Scientist: The surface this binder covers is mostly helical, with a few loops, and belongs to an acyl carrier protein phosphodiesterase from Flavobacteriaceae.

The target is: MNFLAHIYLSGEGDELLTIGNFIADTVRGKEYLQYPEAMQRGILLHRRIDTFTDAHTIFRKSKHRLVPTYNHYAGVLVDIFYDYCLAKHWKEYSDKSLEQYAQHFYDALERHQHLLNDKAQTLSKYIIAERWLESYQTFEGICSILYRMDRRTDFVSKMQYAIEDLKRDEKLYEEEFTQFFKEIQMM

The starting minibinder, of 88 residues, is: SLEDEDAEADRLLLRFATFVLLLPDSVNRKFGRFLQEQVGRVRRFRARLRRHPDRSDEERERLAERLMREMEDDFERFMDRYMNAPDN

Co-folded model of the target and the binder:
């Protein structure tokens, strides 16, 4: 799962925990110990979510469908596809619109810039400027995300073409996401 | 299991790909080569594990952790070199 699901799984009780989850990939090993306690819990939550996801039979079923075409990038695609499923059906998961939910998170990132390392500051500014979380909600947004990631790999990943796989198998990914997401919320 | 080690490597490649969104477009070809090299390291690691199936789970985990640390070291060097380079 990509940015949106990680943020959602952090809950709404402590914005520093959510920010810790968001920045976790910029924090190597035990470097998390230098952050406020709530952010430390968020970083560890992020790592636990990824471990649960990568080992899960449903996630692996989704991924194996894509391996013949995308090889080692198949897992990245499923992460993006699951955030699409979450964003498309957002009203089933939150009383706030996705725009309001995302804005609340972007505001929290701006308030806490001073706690972020250099990579996390740059990432937060990019995510906010692009309104990255709302982009998951539509095929056009997913297409843009996939193109940008593929372009950064000098088109080695072929991820820009995966929008067609999402469209073709959308119902399968929605069914798999729905079942998977119920389980991860109870982990 | 080999599938568990593959999942960890795939996750690390996701981390690398996500952070390259922050780099200038001028490094796209160099980053593509970097990613292909990391894929090659993972494939060679898998082949090595398959040739020695009698290793304990603890030994396999230690070897995987060493590979991950080395890939992270190389990524940090790549970012240090190109994140602060001029846009051109």
């Amino acid at each position: 799962m990509n940015f949106l699901a990680h943020i959602y799984l952090s809950g709404e009780g402590d914005e520093l925990l959510t920010i810790g989850n968001f920045i976790a990939d910029t924090v190597r090993g035990k470097e998390y110990l230098q952050y406020p306690e709530a952010m430390q819990r968020g970083i560890l939550l992020h790592r636990r979510i990824d471990t649960f996801t990568d080992a899960h039979t449903i996630f692996r079923k989704s991924k194996h469908r894509l391996v013949p075409t995308y090889n080692h990038y198949a897992g990245v695609l499923v992460d993006i596809f699951y955030d699409y499923c979450l964003a498309k059906h957002w009203k089933e998961y939150s009383d706030k619109s996705l725009e309001q939910y995302a804005q609340h998170f972007y505001d929290a990132l701006e308030r806490h810039q001073h706690l972020l390392n250099d990579k996390a500051q740059t990432l937060s500014k990019y995510i906010i400027a692009e309104r990255w979380l709302e982009s998951y909600q539509t095929f056009e947004g997913i297409c843009s995300i996939l193109y940008r990631m593929d372009r950064r790999t000098d088109f080695v990943s072929k991820m820009q073409y995966a929008i067609e796989d999402l469209k073709r198998d959308e119902k399968l990914y929605e069914e798999e996401f729905t079942q998977f997401f119920k389980e991860i919320q109870m982990m | 299991s080999l599938e568990d080690e593959d999942a960890e490597a795939d996750r690390l490649l996701l981390r690398f790909a996500t952070f390259v969104l922050l780099l200038p477009d001028s490094v796209n070809r160099k980053f593509g080569r970097f990613l292909q090299e990391q894929v090659g390291r993972v494939r060679r690691f898998r082949a090595r594990l398959r040739r020695h199936p009698d290793r304990s789970d603890e030994e396999r985990e230690r070897l995987a952790e060493r590979l991950m640390r080395e890939m992270e070291d190389d990524f940090e060097r790549f970012m240090d070199r190109y994140m602060n380079a001029p846009d051109n």

Colleague: Every structure and binding outcome here is computed, and none is measured. Each mutant is compared with the template, the best design so far. Residues belong to the binder unless marked as the target's.

Scientist: R43, in helix 2, grazes target H72. Might R43D be expected to bind more poorly?

Colleague: No, better binding is predicted, and it becomes the template. D43 hydrogen-bonds to target H72, so a short acceptor probably suits that histidine better than arginine does.

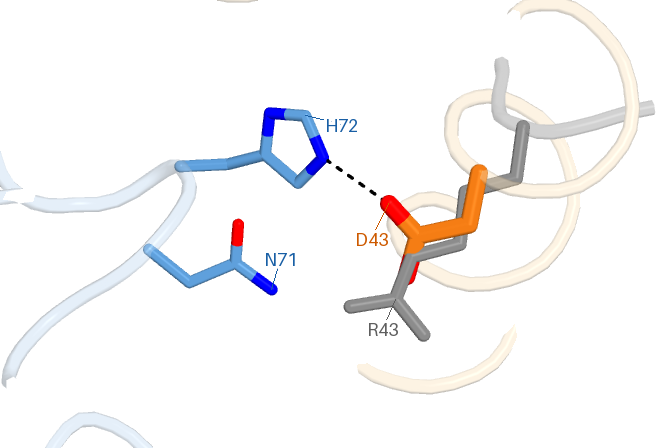
R43D beside target N71 and H72, with the old side chain gray, the new one orange and target residues blue. The close-ups each come from a single predicted structure, whose polar contacts are dashed; only those that persist from model to model count as bonds in the text.

Scientist: F19, in helix 1, rests against target D25 and T26. The binder's own D25, in a loop, forms salt bridges with target R151 and R152. How would you characterise the impact of F19L with D25L?

Colleague: The modelled complex is greatly destabilised, with no reliable pose. Losing two salt bridges is a plausible cause, though this mutant cannot separate the substitutions.

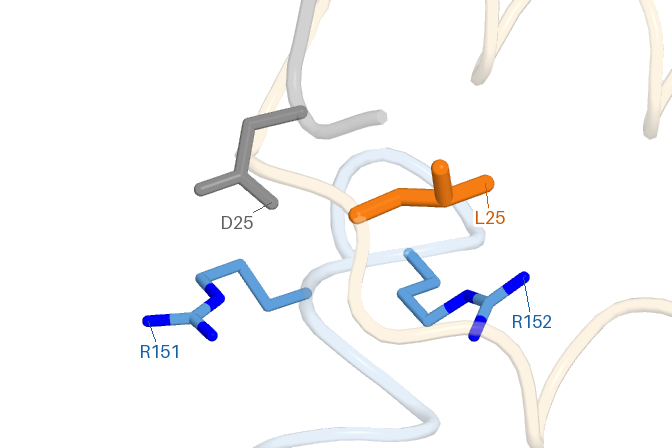
D25L beside target R151 and R152.

Scientist: L14, in helix 1, lies against target G75 and V76. Should I expect L14G to leave binding intact, or change it?

Colleague: Expect a change for the better, and it is carried forward. G14 only brushes target V76, while A17 gains contact with target Y73 and R15 loses a hydrogen bond. Removing the side chain may let the helix settle closer.

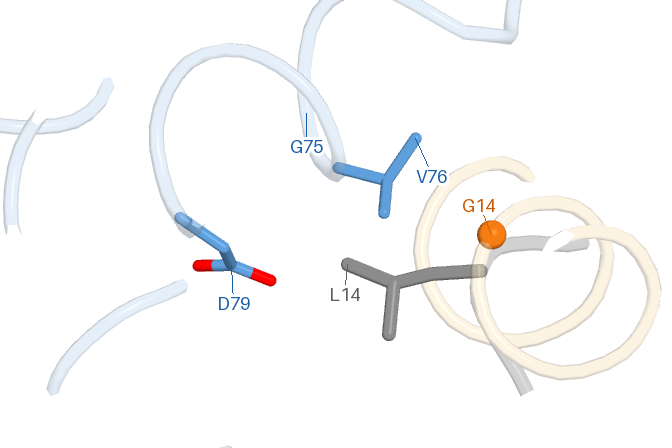
L14G beside target G75, V76 and D79.

Scientist: N28, in helix 2, hydrogen-bonds to the backbone of target R151 and leans on target R152. How does N28W compare with the template?

Colleague: Its predicted affinity falls short. Tryptophan touches both arginines but loses the hydrogen bond, which packing apparently cannot replace.

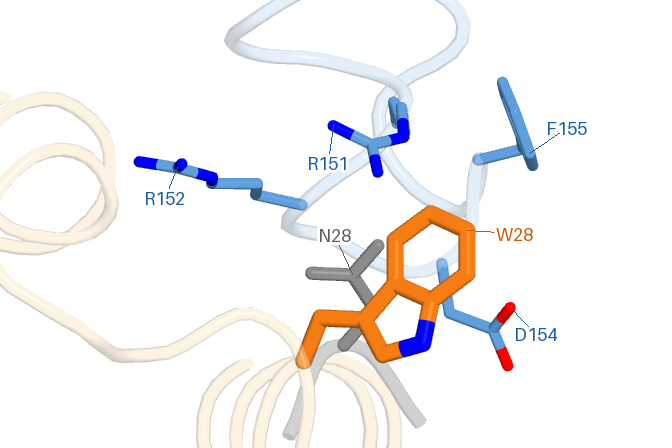
N28W beside target R151, R152, D154 and F155.

Scientist: R11, in helix 1, forms salt bridges with target D50, D54 and D79, and F31, in helix 2, contacts target T153. True or false: R11I with F31Q changes binding very little.

Colleague: False; predicted binding deteriorates sharply, and the binder cannot be placed with confidence. Isoleucine probably leaves that acidic cluster without a countercharge, although F31Q may contribute.

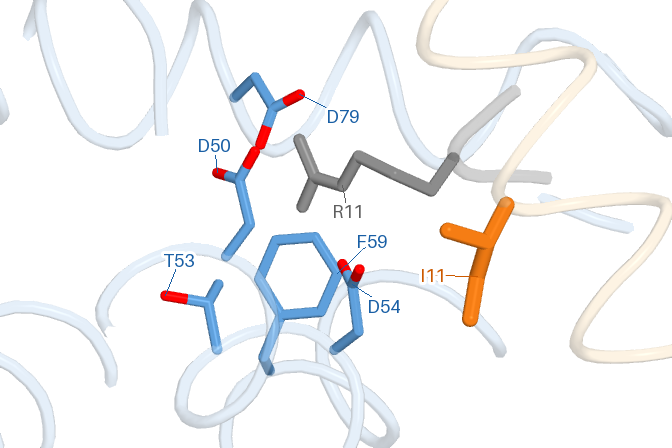
R11I beside target D50, T53, D54, F59 and D79.

Scientist: A7, in helix 1, skims target D54, R60 and K63, while D25 pairs with target R151 and R152. Would A7D with D25Y raise or lower predicted binding?

Colleague: Lower it, most likely. D7 gains salt bridges to target R60 and K63, but Y25 merely rests on its two arginines, and L21 loses its backbone hydrogen bond to target R152. The losses seem to outweigh the gains.

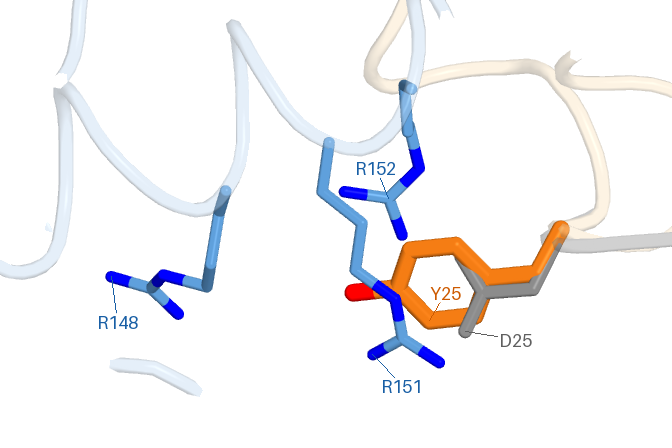
D25Y beside target R148, R151 and R152.

Scientist: D6, in helix 1, has no lasting target contact, and F19 still lies on target D25 and T26. Might D6R with F19L bind more poorly?

Colleague: No, it is expected to bind better, and both join the template. R6 hydrogen-bonds to target N71, L19 keeps contact with target D25, and R15 regains its hydrogen bond to that residue's backbone. Neither substitution earns sole credit, but D25L now looks the likelier cause of the earlier collapse.

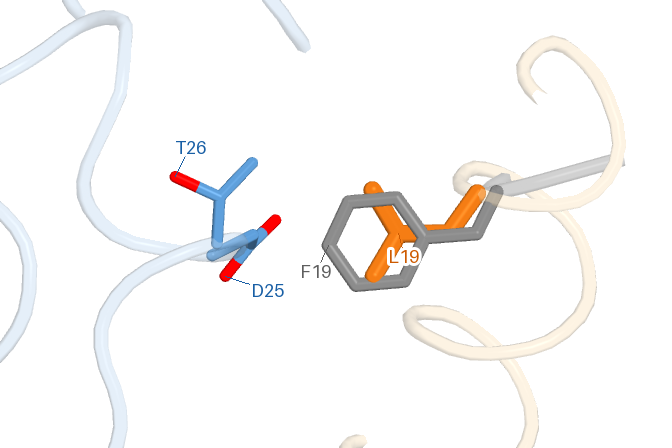
F19L beside target D25 and T26.

Scientist: G14 brushes target V76, and N28 bonds to the backbone of target R151. What do G14W and N28T together do to the bound state?

Colleague: They are predicted to destabilise it. W14 presses against target V76 and M149, while A17 and T18 lose their contacts with target Y73 and F3, suggesting that bulk displaces helix 1. T28 touches target R152 and D154 but lacks the hydrogen bond, which may also matter.

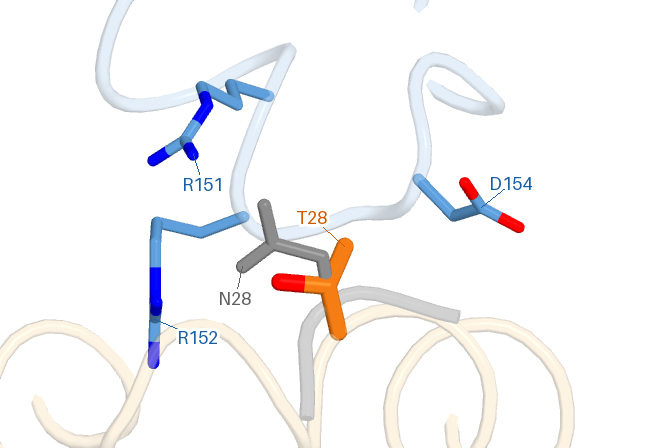
N28T beside target R151, R152 and D154.

Scientist: In helix 2, F31 contacts target T153 and R46 just reaches target H72. Should I expect F31W with R46Q to change binding?

Colleague: Expect it to stay about the same, so the template stands. Each new side chain keeps much the same contact as the old, and there seems to be room for a larger ring at 31.

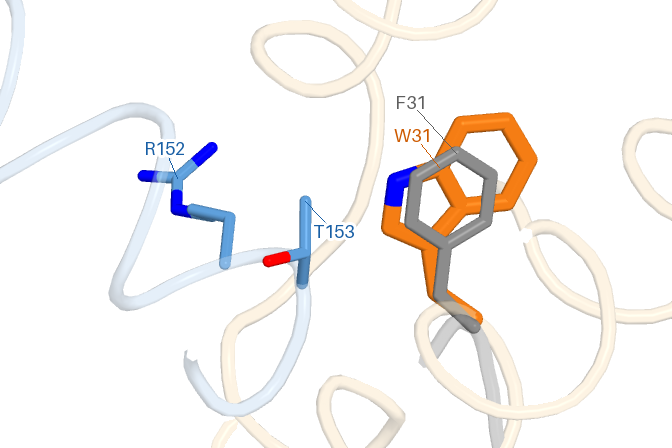
F31W beside target R152 and T153.

Scientist: E3, in helix 1, touches target R60, and D73, in helix 3, forms a salt bridge with target R28. How does E3Y with D73Y compare in affinity?

Colleague: It closely matches the template in the predictions and is not kept. Neither tyrosine holds a target contact, and E72 also loses its bridge to target R28. These contacts may be dispensable, or offset by new ones, including a bridge from D80 to target K119.

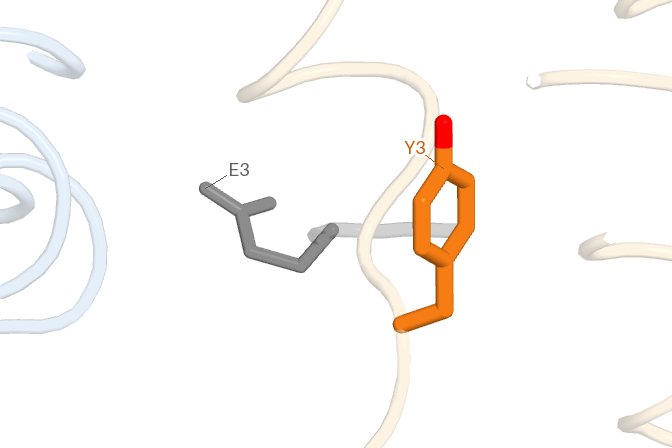
E3Y, with the old binder laid onto the new pose and no target residue close enough to draw.

Scientist: R69, in helix 3, hardly meets target R28. True or false: R69M changes predicted binding very little.

Colleague: True, and the template stays. Methionine makes equally faint contact, so this position probably contributes little.

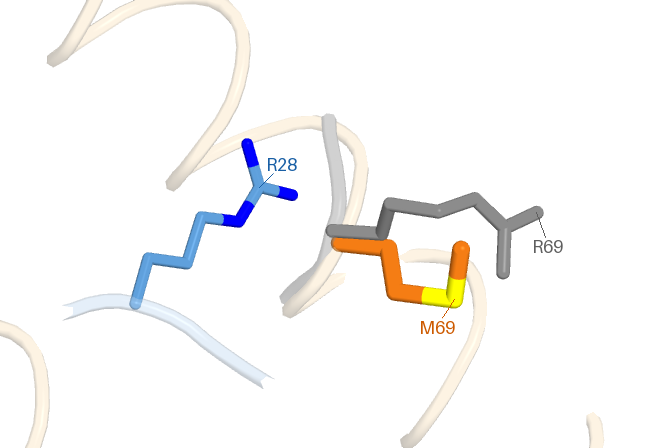
R69M beside target R28.

Scientist: Again, G14 grazes target V76, and N28 contacts target R151 and R152. Would G14N with N28W be expected to raise or lower binding?

Colleague: Lower it greatly, by the predictions. N14 sits against target V76, and A17 loses target Y73. W28 spreads over target R151, D154 and F155, but the hydrogen bonds from positions 28 and 21 disappear. The drop exceeds that of N28W alone on an earlier template, suggesting that crowding at 14 adds harm.

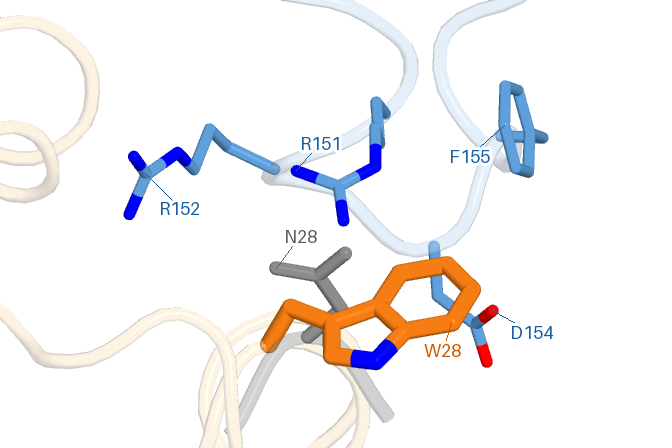
N28W beside target R151, R152, D154 and F155.

Scientist: D73 pairs with target R28. Might D73T bind more poorly?

Colleague: No, similar binding is expected, and the template is unchanged. Threonine hydrogen-bonds to the same arginine, another sign that charge here is optional.

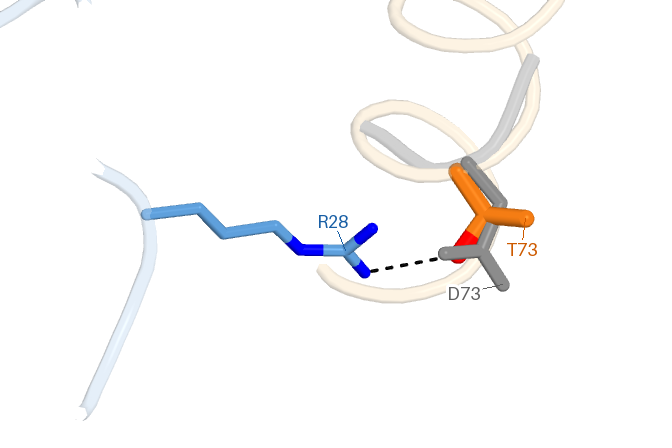
D73T beside target R28.

Scientist: In helix 1, A17 touches target Y73 and L19 touches target D25. How would you characterise the impact of A17L with L19E?

Colleague: The modelled complex is about as stable as before, and neither is kept. L17 contacts target Y73 and M159, while E19 trades its packing for a salt bridge to target K119. Both may be tolerated, or their effects may cancel.

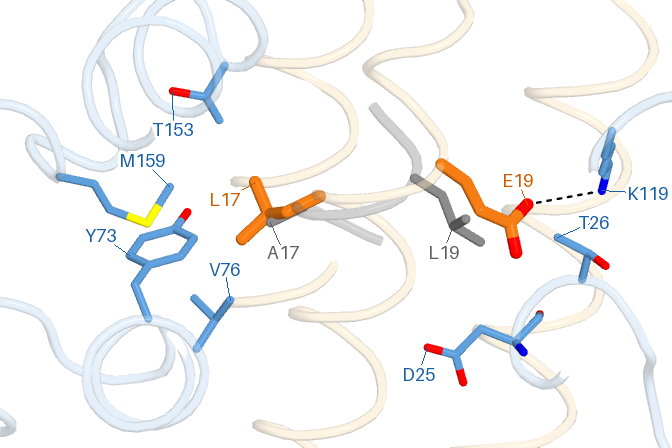
A17L and L19E among target D25, T26, Y73, V76, K119, T153 and M159.

Scientist: L12, in helix 1, makes no consistent target contact, and V39, in helix 2, skims target N71, H72 and Y73. Should L12Q with V39F leave binding intact?

Colleague: It is predicted to change for the worse. Q12 stays unengaged, while F39 lies against target H72 and Y73, and D10 loses its packing on that histidine. The ring may crowd this spot, or losing L12 may unsettle the binder itself.

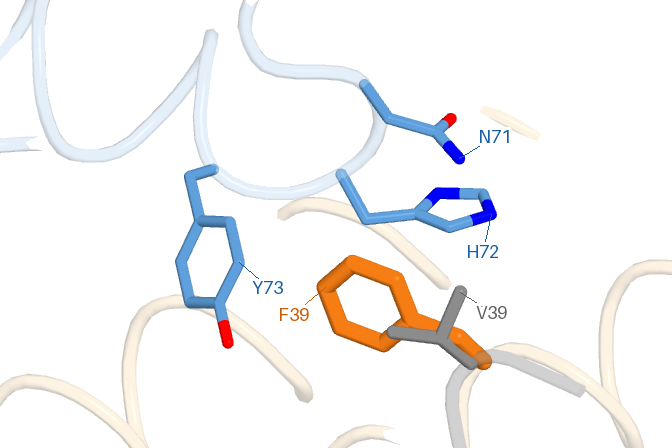
V39F beside target N71, H72 and Y73.

Scientist: N28 has its hydrogen bond to target R151 and its contact with target R152. How does N28D compare with the template?

Colleague: Computed affinity is a close match, so asparagine stays. D28 forms salt bridges with both arginines, which plausibly compensate for the lost hydrogen bond.

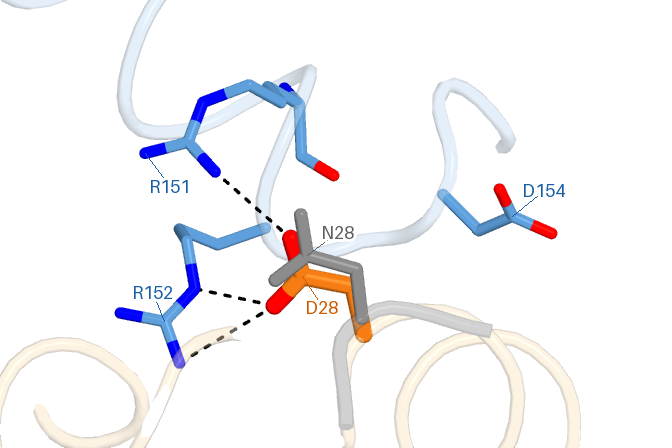
N28D beside target R151, R152 and D154.

Scientist: R6 hydrogen-bonds to target N71, and N28 to the backbone of target R151. True or false: R6T with N28Y changes binding very little.

Colleague: False; predicted binding deteriorates. T6 has no stable partner, Y28 only rests against target R152 and D154, and L21 loses its backbone bond to target R152. Lost hydrogen bonds at either site could explain it.

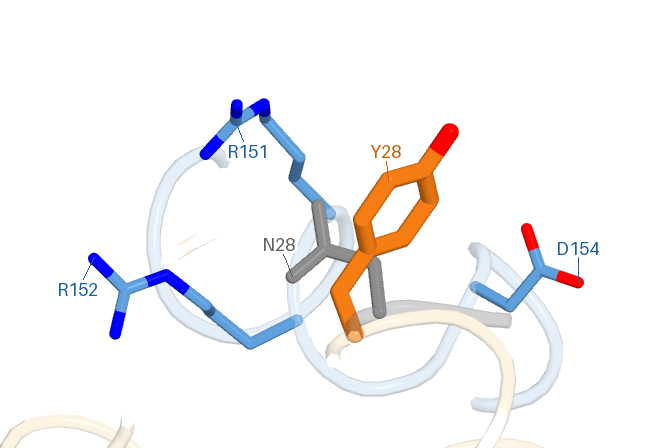
N28Y beside target R151, R152 and D154.

Scientist: Which design comes out best overall?

Colleague: The one carrying D6R, L14G, F19L and R43D, which is predicted to bind far better than the start and has a confidently modelled interface.

Its sequence is: SLEDERAEADRLLGRFATLVLLLPDSVNRKFGRFLQEQVGRVDRFRARLRRHPDRSDEERERLAERLMREMEDDFERFMDRYMNAPDN

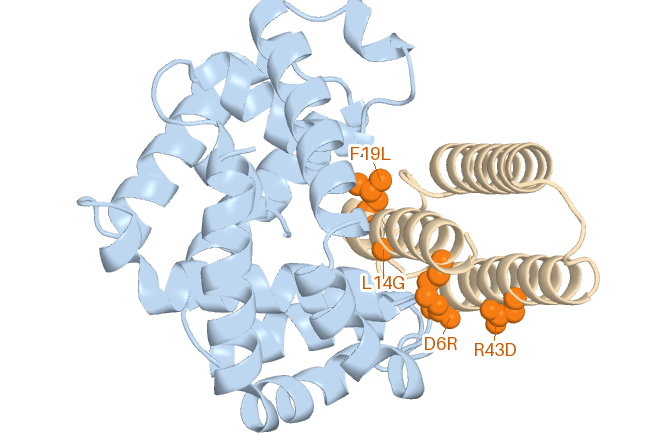
The final complex, with the target pale blue, the binder pale orange and side chains that differ from the start as orange spheres.

Scientist: What does this target want from a binder?

Colleague: The predictions favor complementary charges at two sites: arginine at 11 for target D50, D54 and D79, and aspartate at 25 for target R151 and R152, though both inferences rest on paired substitutions. They also favor glycine at 14, asparagine or aspartate at 28, and aspartate at 43 for target H72. Arginine at 6 and leucine at 19 are favored as a pair. Hydrophobic contact comes from L21 on target Y126 and W132, L22 on target L123, and L35 on target Y73, although no mutant tests these.

Positions 3, 46, 69 and 73 appear tolerant. The predictions argue against removing the charges at 11 or 25, placing larger side chains at 14, and putting aromatic rings at 28 or, less certainly, at 39.